The target is a DUF4388 domain-containing protein from the Patescibacteria group.

Target sequence: MRNFNEKKLVSKLDKILKKEFGTNLAFHEFSAGYGIADLVFASNFSFSKKAVRHTPLTDFSSLNIFLTLEEQKKYNLSEIISIFPHLNETEVRKQIKNLVLHGYLDKISKDEFKKVINTKSLSPIKKIIAIEVKLIDHKGGLMQARRYQYFADESYLAILKEAEKNIDIDEFNRHNIGLILFDNETNTIEIRHPKASNAICDNSVSLFAKEMMMSQYLIS

Starting minibinder sequence: MSEEREYFEEELKETQEAKDFFNEFFSGLRDFLEKARQEVKEEMKKENTKELIMKKYIVNDAIRELSKVADEILKEFEKIEKELEELIEE

Predicted complex (target, then binder):
């Protein structure tokens, strides 16, 4: 018991939850700027590096511009600048250059751009599952798991079974956070999934997280 | 048990209490910003204007920057806790 810690629990959960979520793609200590998740899974992930059509873009502001633009619509640069009045012109030009460089926009002419990529098929990652891991601190764990809802389709606290007696399950249901109870004696889990779809998750934040995950995957 | 060990145990307790206070404070700010984000999203469903696009960017950026600051502060609390726990174990 003195040598059992969160790091050992994370390692055990990595193995168990890969089977549970049907994936071999997991990330440890993952950050997309919305907390640091102990584990993140790309559920039902299947990918071939040969199918890569564009390079991952890990710039949040550029992705927000991309998601605001209509598919198959031609824009001149001044139209794009006018959509984002809080950004200076130099910044918008830099972000458009990044989008073209990474294959998110096609440059038609000197000042004309077109979004030709289908947003739904942009990322091979379809579902993100984020896991916070604690031994007993269910209150701190819940607070951290709520941060992951900005980028993940599902967010869970995974915690030792002995902590269950102190947990207010209605609070987890109210915030739509899943609960994974780990039994250290049997190395088994009990999972309580989030009850609803994640309304907090934002398309631009989710896409950014997927781009961060793809960037890390392609380097490994 | 030495007076040094008792000192470190008290420092650890104080550090954990400060971390808990910070977490409550951060959660309150986050809930306020999330409420603002949801209001912008609901208004954009009615009429998607350039002003609402700008507000969306500002609120999303504020939430992201708050989250980065919280990560840095929580990291420091965790570092201090680990150092104190090691000193207590000796």
């Amino acid at each position: 018991m003195r040598n059992f810690n969160e790091k050992k629990l994370v390692s055990k959960l990595d193995k168990i939850l890969k089977k549970e979520f049907g994936t071999n793609l997991a990330f440890h200590e993952f950050s997309a700027g919305y907390g640091i998740a102990d584990l993140v899974f790309a559920s039902n992930f299947s990918f071939s590096k040969k199918a890569v059509r564009h390079t991952p873009l890990t710039d949040f502001s550029s992705l927000n511009i991309f998601l605001t633009l209509e598919e198959q619509k031609k824009y001149n640069l001044s139209e794009i600048i006018s959509i984002f009045p809080h950004l200076n012109e130099t910044e918008v030009r830099k972000q458009i250059k990044n989008l073209v460089l990474h294959g998110y926009l096609d440059k038609i002419s000197k000042d004309e751009f077109k979004k030709v990529i289908n947003t739904k098929s942009l990322s091979p990652i379809k579902k993100i599952i984020a896991i916070e891991v604690k031994l007993i601190d269910h209150k701190g764990g819940l607070m951290q798991a709520r941060r992951y809802q900005y980028f993940a389709d599902e967010s869970y606290l995974a915690i030792l079974k002995e902590a269950e007696k102190n947990i207010d399950i209605d609070e987890f249901n109210r915030h739509n956070i899943g609960l994974i109870l780990f039994d250290n004696e049997t190395n088994t889990i009990e999972i309580r999934h989030p009850k609803a779809s994640n309304a907090i998750c934002d398309n631009s934040v989710s896409l950014f997280a997927k781009e961060m995950m793809m960037s890390q995957y392609l380097i490994s | 048990m030495s007076e040094e060990r008792e000192y470190f145990e008290e420092e650890l307790k104080e550090t954990q209490e400060a971390k808990d206070f910070f977490n409550e404070f951060f959660s309150g700010l986050r809930d306020f910003l999330e409420k603002a984000r949801q209001e912008v999203k609901e208004e954009m469903k009615k009429e998607n204007t350039k002003e609402l696009i700008m507000k969306k960017y500002i609120v999303n950026d504020a939430i992201r920057e708050l989250s980065k600051v919280a990560d840095e502060i929580l990291k420091e609390f965790e570092k201090i806790e680990k150092e104190l726990e090691e000193l207590i174990e000796e």

Every structure and outcome here is a model's prediction, and none is a laboratory measurement.

## I53Y and D71Y

Problem: What happens when I53Y and D71Y place tyrosines in the binder's second helix?

Solution: The mutant is expected to reduce affinity sharply relative to the starting design, which remains the current lead. I53 only grazes target T68 and I83, while D71 lies against target G35 and forms a salt bridge with R147. The mutant has no reliable modelled placement. Losing the charge pair is a plausible cause, though either bulky ring could interfere.

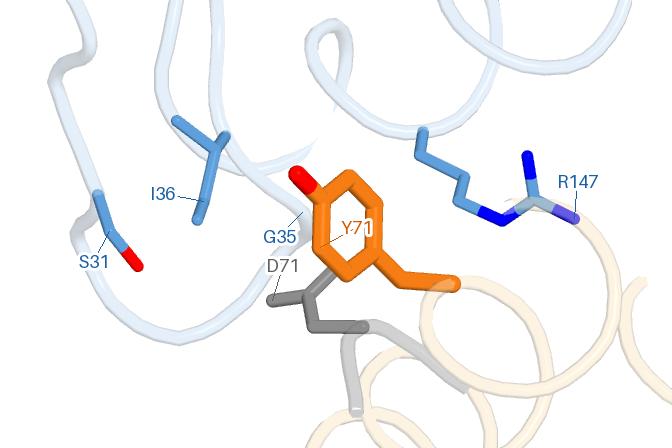
D71Y near target G35, I36 and R147, with the old side chain gray, the new one orange and target residues blue. The close-ups each come from a single predicted structure, whose polar contacts are dashed; the text counts only contacts that most of the models share.

## D31N and I63L

Problem: How does the binder respond to D31N in helix 1 and I63L in helix 2?

Solution: The pair is predicted to be strongly deleterious. In the current lead, D31 pairs with target R146 and I63 rests on target Y150. Asparagine removes the negative charge and leucine shifts a branch point. Either could matter, and the mutant's position is too uncertain to tell.

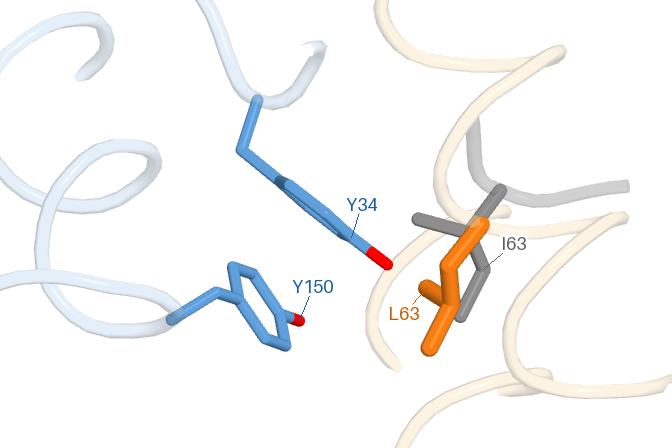
I63L beside target Y34 and Y150.

## D31P and R64S

Problem: What follows from D31P in helix 1 together with R64S in helix 2?

Solution: A large drop in affinity is expected. D31's salt bridge to target R146 cannot form with proline, which also tends to disrupt helices. R64 hydrogen-bonds to the target's A32 backbone and lies against Y34, F60 and F208, a reach serine lacks. No dependable complex emerges.

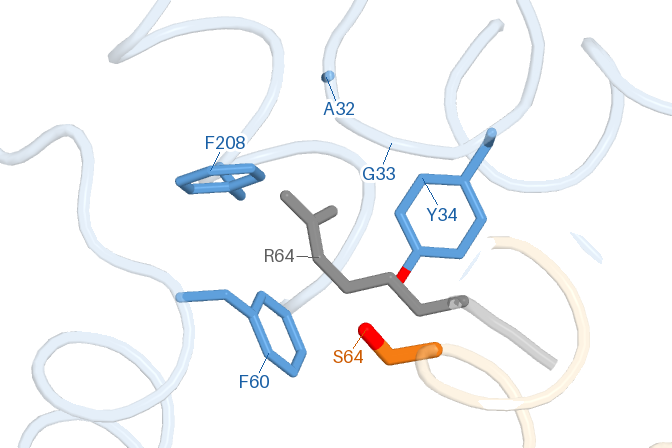
R64S with target A32, G33, Y34, F60 and F208.

## E24D and D71V

Problem: How do E24D in helix 1 and D71V in helix 2 fare?

Solution: They are predicted to be highly deleterious. E24 merely brushes target M143, and aspartate keeps its charge. Valine cannot replace D71's salt bridge to target R147, making it the likelier culprit, although the model cannot place this mutant with confidence.

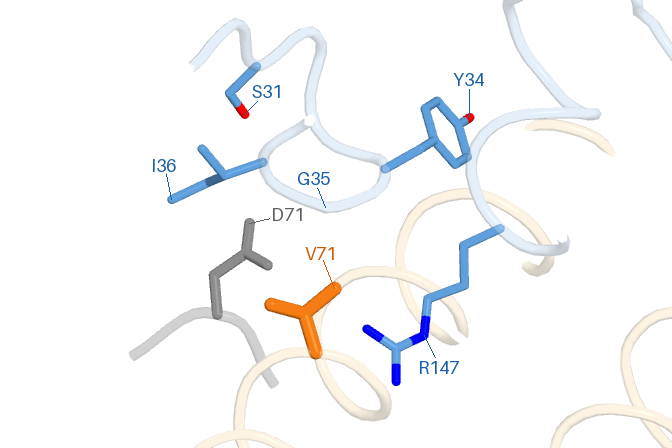
D71V near target Y34, G35, I36 and R147.

## S67G and L74M

Problem: What do S67G and L74M, both in helix 2, do to the design?

Solution: The mutant is predicted to be neutral and is not kept. S67 touches target Y34 and hydrogen-bonds to R147 and the G33 and G35 backbones. Glycine retains only the bond from its own backbone to R147. L74 skims target Q144 and R147, and methionine finds no lasting partner. Binder R64 gains target G33, while binder Y57 loses target F84. The serine hydroxyl appears dispensable here, despite its hydrogen bonds.

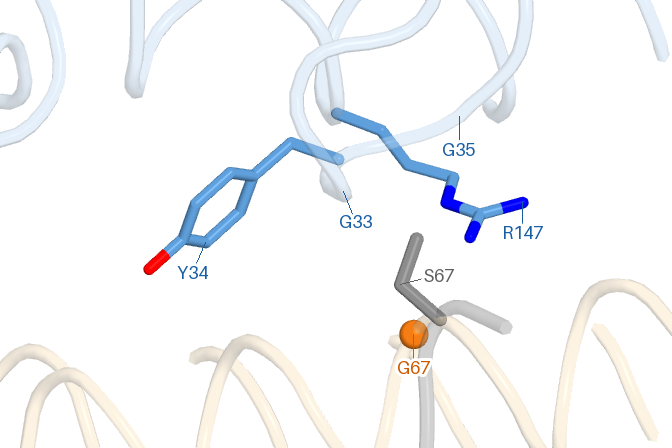
S67G among target G33, Y34, G35 and R147.

## E34D and Y57P

Problem: What is the effect of E34D in helix 1 with Y57P in helix 2?

Solution: Little change in affinity is expected, so the current lead stays. D34 still touches target Y150 but loses E34's hydrogen bond to it. P57 keeps contact with target N64, giving up tyrosine's bond to that residue's backbone and its packing on F84 and H86. New contacts, from binder N60's backbone to target Y34 and from binder R64 to target G33, may compensate for this surprising mid-helix proline.

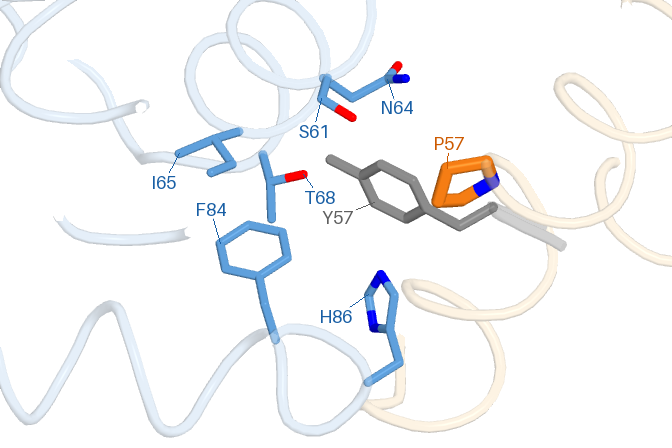
Y57P near target N64, F84 and H86.

## E34D and R37Q

Problem: What if E34D is paired with R37Q, one turn along helix 1?

Solution: This combination is expected to reduce affinity, and its docking is uncertain. E34 hydrogen-bonds to target Y150, while R37 bonds to the target's I200 backbone and forms a salt bridge with D202. Since E34D was tolerated alongside Y57P, suspicion falls on losing arginine's charge and reach.

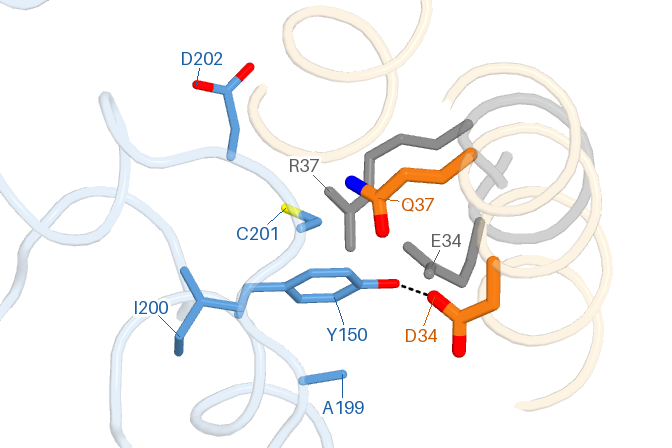
R37Q and E34D with target Y150, I200 and D202.

## N23F and I58K

Problem: How do N23F in helix 1 and I58K in helix 2 affect the design?

Solution: The mutant is predicted to be beneficial and becomes the current lead. N23 touches target M143, whereas F23 covers both M143 and Q144. A nonpolar ring plausibly suits the methionine better than an amide does. Neither I58 nor K58 makes a persistent target contact here, but the two mutations' contributions cannot be separated.

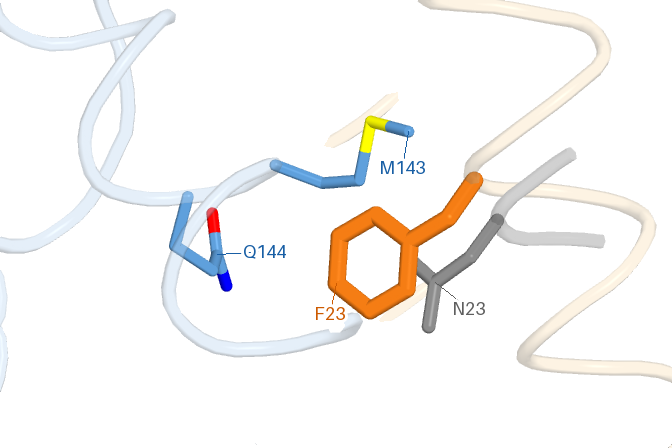
N23F beside target M143 and Q144.

## F23P and R64Q

Problem: What comes of F23P in helix 1 and R64Q in helix 2?

Solution: Expected affinity falls far below the current lead's, with no trustworthy binding arrangement. Proline removes the ring lying on target M143 and Q144. Glutamine is shorter than R64, which reaches the target's A32 backbone, Y34 and F60. As with R64S, an accompanying proline obscures what losing the arginine costs.

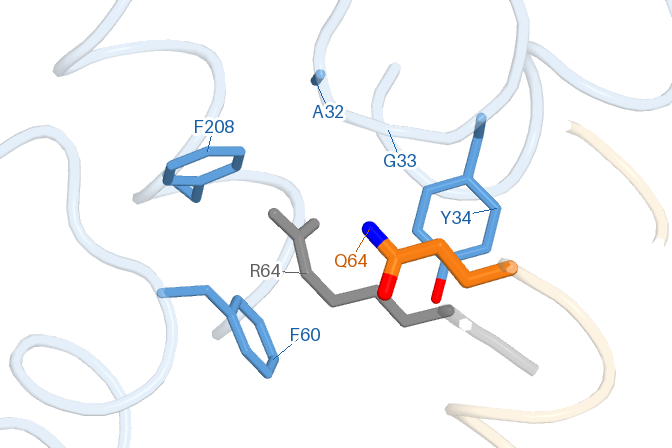
R64Q with target A32, Y34 and F60.

## E24W and S27L

Problem: How does helix 1 respond to the larger side chains of E24W and S27L?

Solution: They are predicted to be severely deleterious. In the current lead, E24 forms a salt bridge with target K139, and S27 lightly touches target M143 and R146. The mutations remove a charge and add hydrophobic bulk near basic residues. Crowding is possible, but the model gives no firm placement to confirm it.

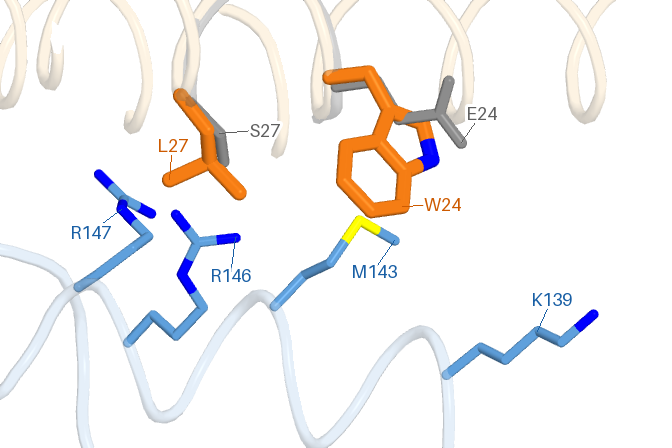
S27L and E24W near target K139, M143, R146 and R147.

## E34Q and E89N

Problem: What happens with the amides of E34Q in helix 1 and E89N at the end of helix 2?

Solution: The mutant is expected to reduce affinity greatly and cannot be docked reliably. E34 hydrogen-bonds to target Y150 and touches I200, while E89 has no steady partner in the current lead. Glutamine can still hydrogen-bond, so the contacts explain little, though the lost negative charges may matter.

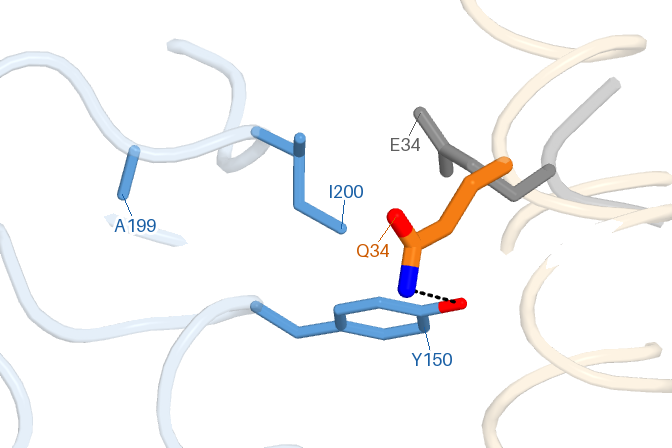
E34Q near target Y150, A199 and I200.

## E34D and D71H

Problem: How does E34D in helix 1 fare alongside D71H in helix 2?

Solution: A strongly deleterious effect is predicted, with no convincing complex. Aspartate shortens the side chain that reaches target Y150 and I200, a change tolerated once before. Histidine lacks D71's negative charge for pairing with target R147, echoing the tyrosine and valine mutants.

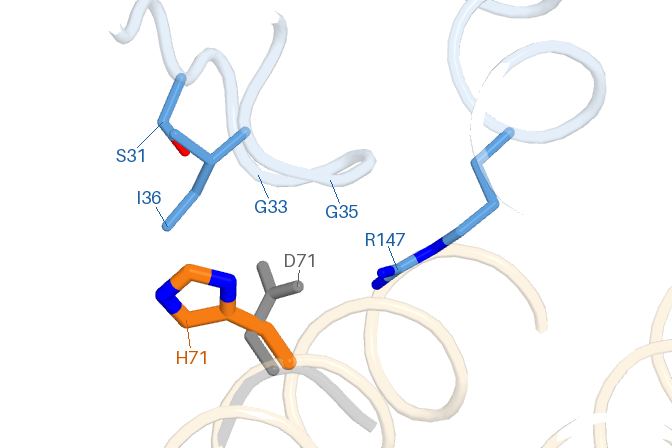
D71H laid onto the earlier design's pose, near target G35, I36 and R147.

## Y57Q and I63P

Problem: What do Y57Q and I63P do within helix 2?

Solution: The pair is expected to reduce affinity steeply, leaving the binder's position unresolved. Y57 lies against target N64, F84 and H86, and I63 against target Y150. An earlier mutant tolerated losing the ring at 57, so proline at 63 is the stronger suspect, perhaps distorting the helix where it meets the target.

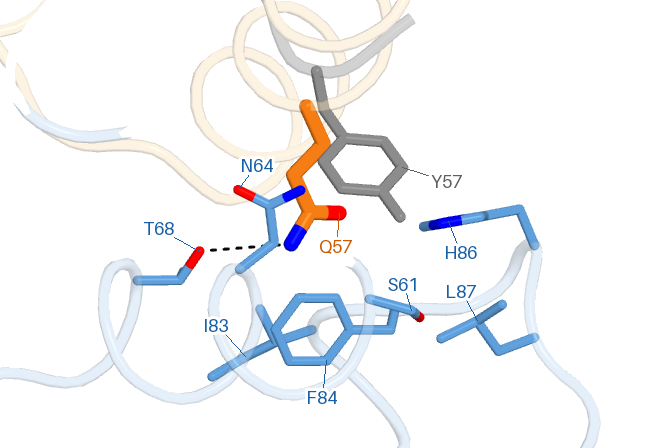
Y57Q near target N64, F84 and H86.

## R30F and D71E

Problem: What results from R30F in helix 1 and D71E in helix 2?

Solution: The mutant is predicted to be neutral and is set aside. R30 touches target Y150 and bonds to the R146 backbone, despite the nearby like charge. F30 rests on target R147 instead. E71 preserves the salt bridge to R147 and adds target I36, supporting the idea that an acid matters here. Elsewhere, binder I63 and L74 gain packing on target Y34 and Q144, respectively, while binder R64 and S67 lose hydrogen bonds to target A32 and R147. These changes may cancel.

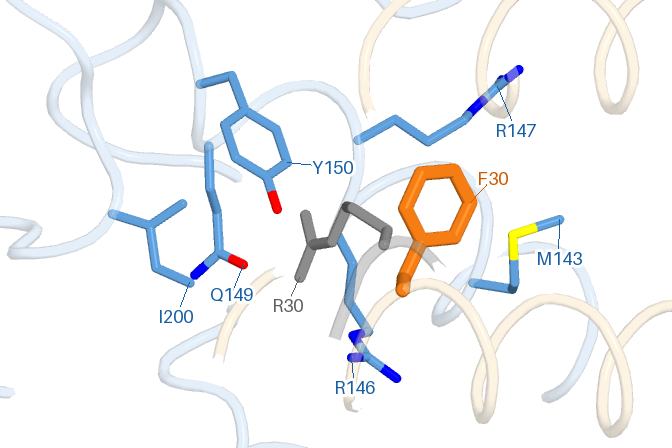
R30F near target R146, R147 and Y150.

## K50R and I63T

Problem: How do K50R and I63T in helix 2 compare with the current lead?

Solution: They are predicted to be deleterious. K50 grazes target S82, whereas R50 packs against P85. T63 keeps isoleucine's contact with target Y150 and adds Y34, and binder S27 gains a hydrogen bond to target R146. These gains do not explain the decline, though a polar threonine may sit poorly between aromatic rings.

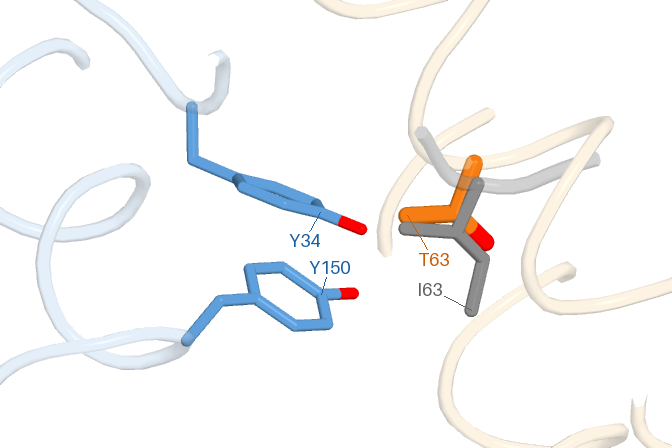
I63T beside target Y34 and Y150.

## F23M and Y57F

Problem: What is the effect of F23M in helix 1 with Y57F in helix 2?

Solution: This mutant is expected to enhance affinity and takes over as the current lead. M23 keeps target M143 but loses Q144. F57 retains target N64, F84 and H86, and binder E34 gains packing on target Y150. Dropping the hydroxyl may suit the partly aromatic patch, or flexible methionine may fit better. Neither mutation is tested alone.

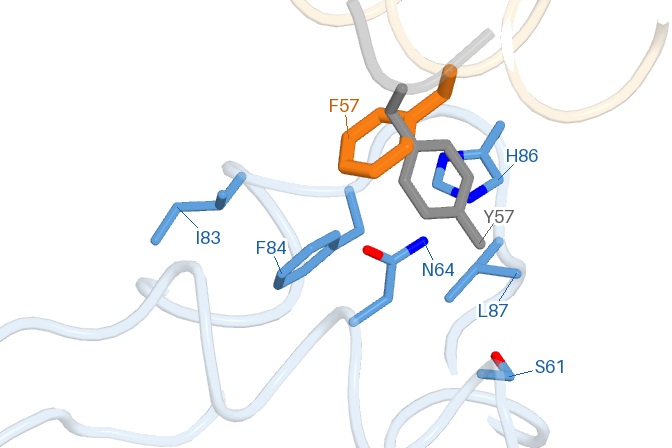
Y57F among target N64, F84 and H86.

## K50I and I53R

Problem: What happens when K50I and I53R exchange charged and nonpolar positions in helix 2?

Solution: The pair is predicted to be beneficial and is carried forward. Where K50 only brushed target S82, I50 packs against T68 and I83. I53 had slight contact with target I83 and P85, whereas R53 lies along T68 and hydrogen-bonds to its backbone. Binder R37 gains target Y150, binder K41 pairs with target D202, and binder M54 gains target F84, although binder S67 loses target Y34. Together, the mutations seem to match this patch's nonpolar side chains and accessible backbone better.

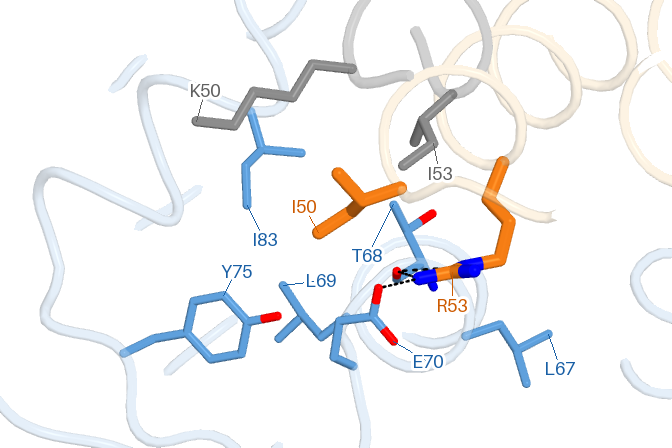
K50I and I53R near target T68 and I83, with the old binder laid onto the new pose.

## What the predictions favor

The best design overall carries N23M, K50I, I53R, Y57F and I58K. It ranks far above the start, with a confidently predicted interface.

Final sequence: MSEEREYFEEELKETQEAKDFFMEFFSGLRDFLEKARQEVKEEMKKENTIELRMKKFKVNDAIRELSKVADEILKEFEKIEKELEELIEE

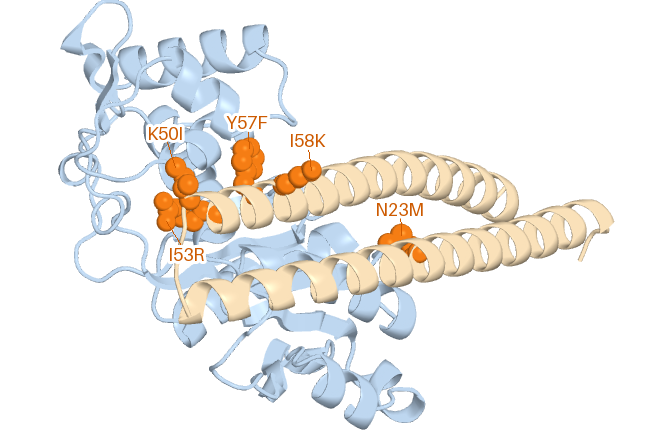
The final complex, with the target pale blue, the binder pale orange and side chains that differ from the start as orange spheres.

The predictions favor complementary charges: an acid at binder 71 for target R147, D31 for target R146, and R37 for target D202, which binder K41 and K56 also reach in the final model. They favor nonpolar side chains at binder 23 against target M143, at 50 against T68 and I83, at 57 against F60, F84, H86 and L87, and at 63 against Y34 and Y150. Long arginines at binder 53 and 64 reach the target backbone at T68 and A32, and binder E34 hydrogen-bonds to target Y150.

The predictions disfavor removing the acids at binder 31, 34 or 71, shortening R37 or R64, replacing I63, adding bulk at both 24 and 27, and placing proline at 23, 31 or 63. Binder positions 30 and 67 appear more forgiving. Because every mutant combines two mutations, each single-position preference remains an inference.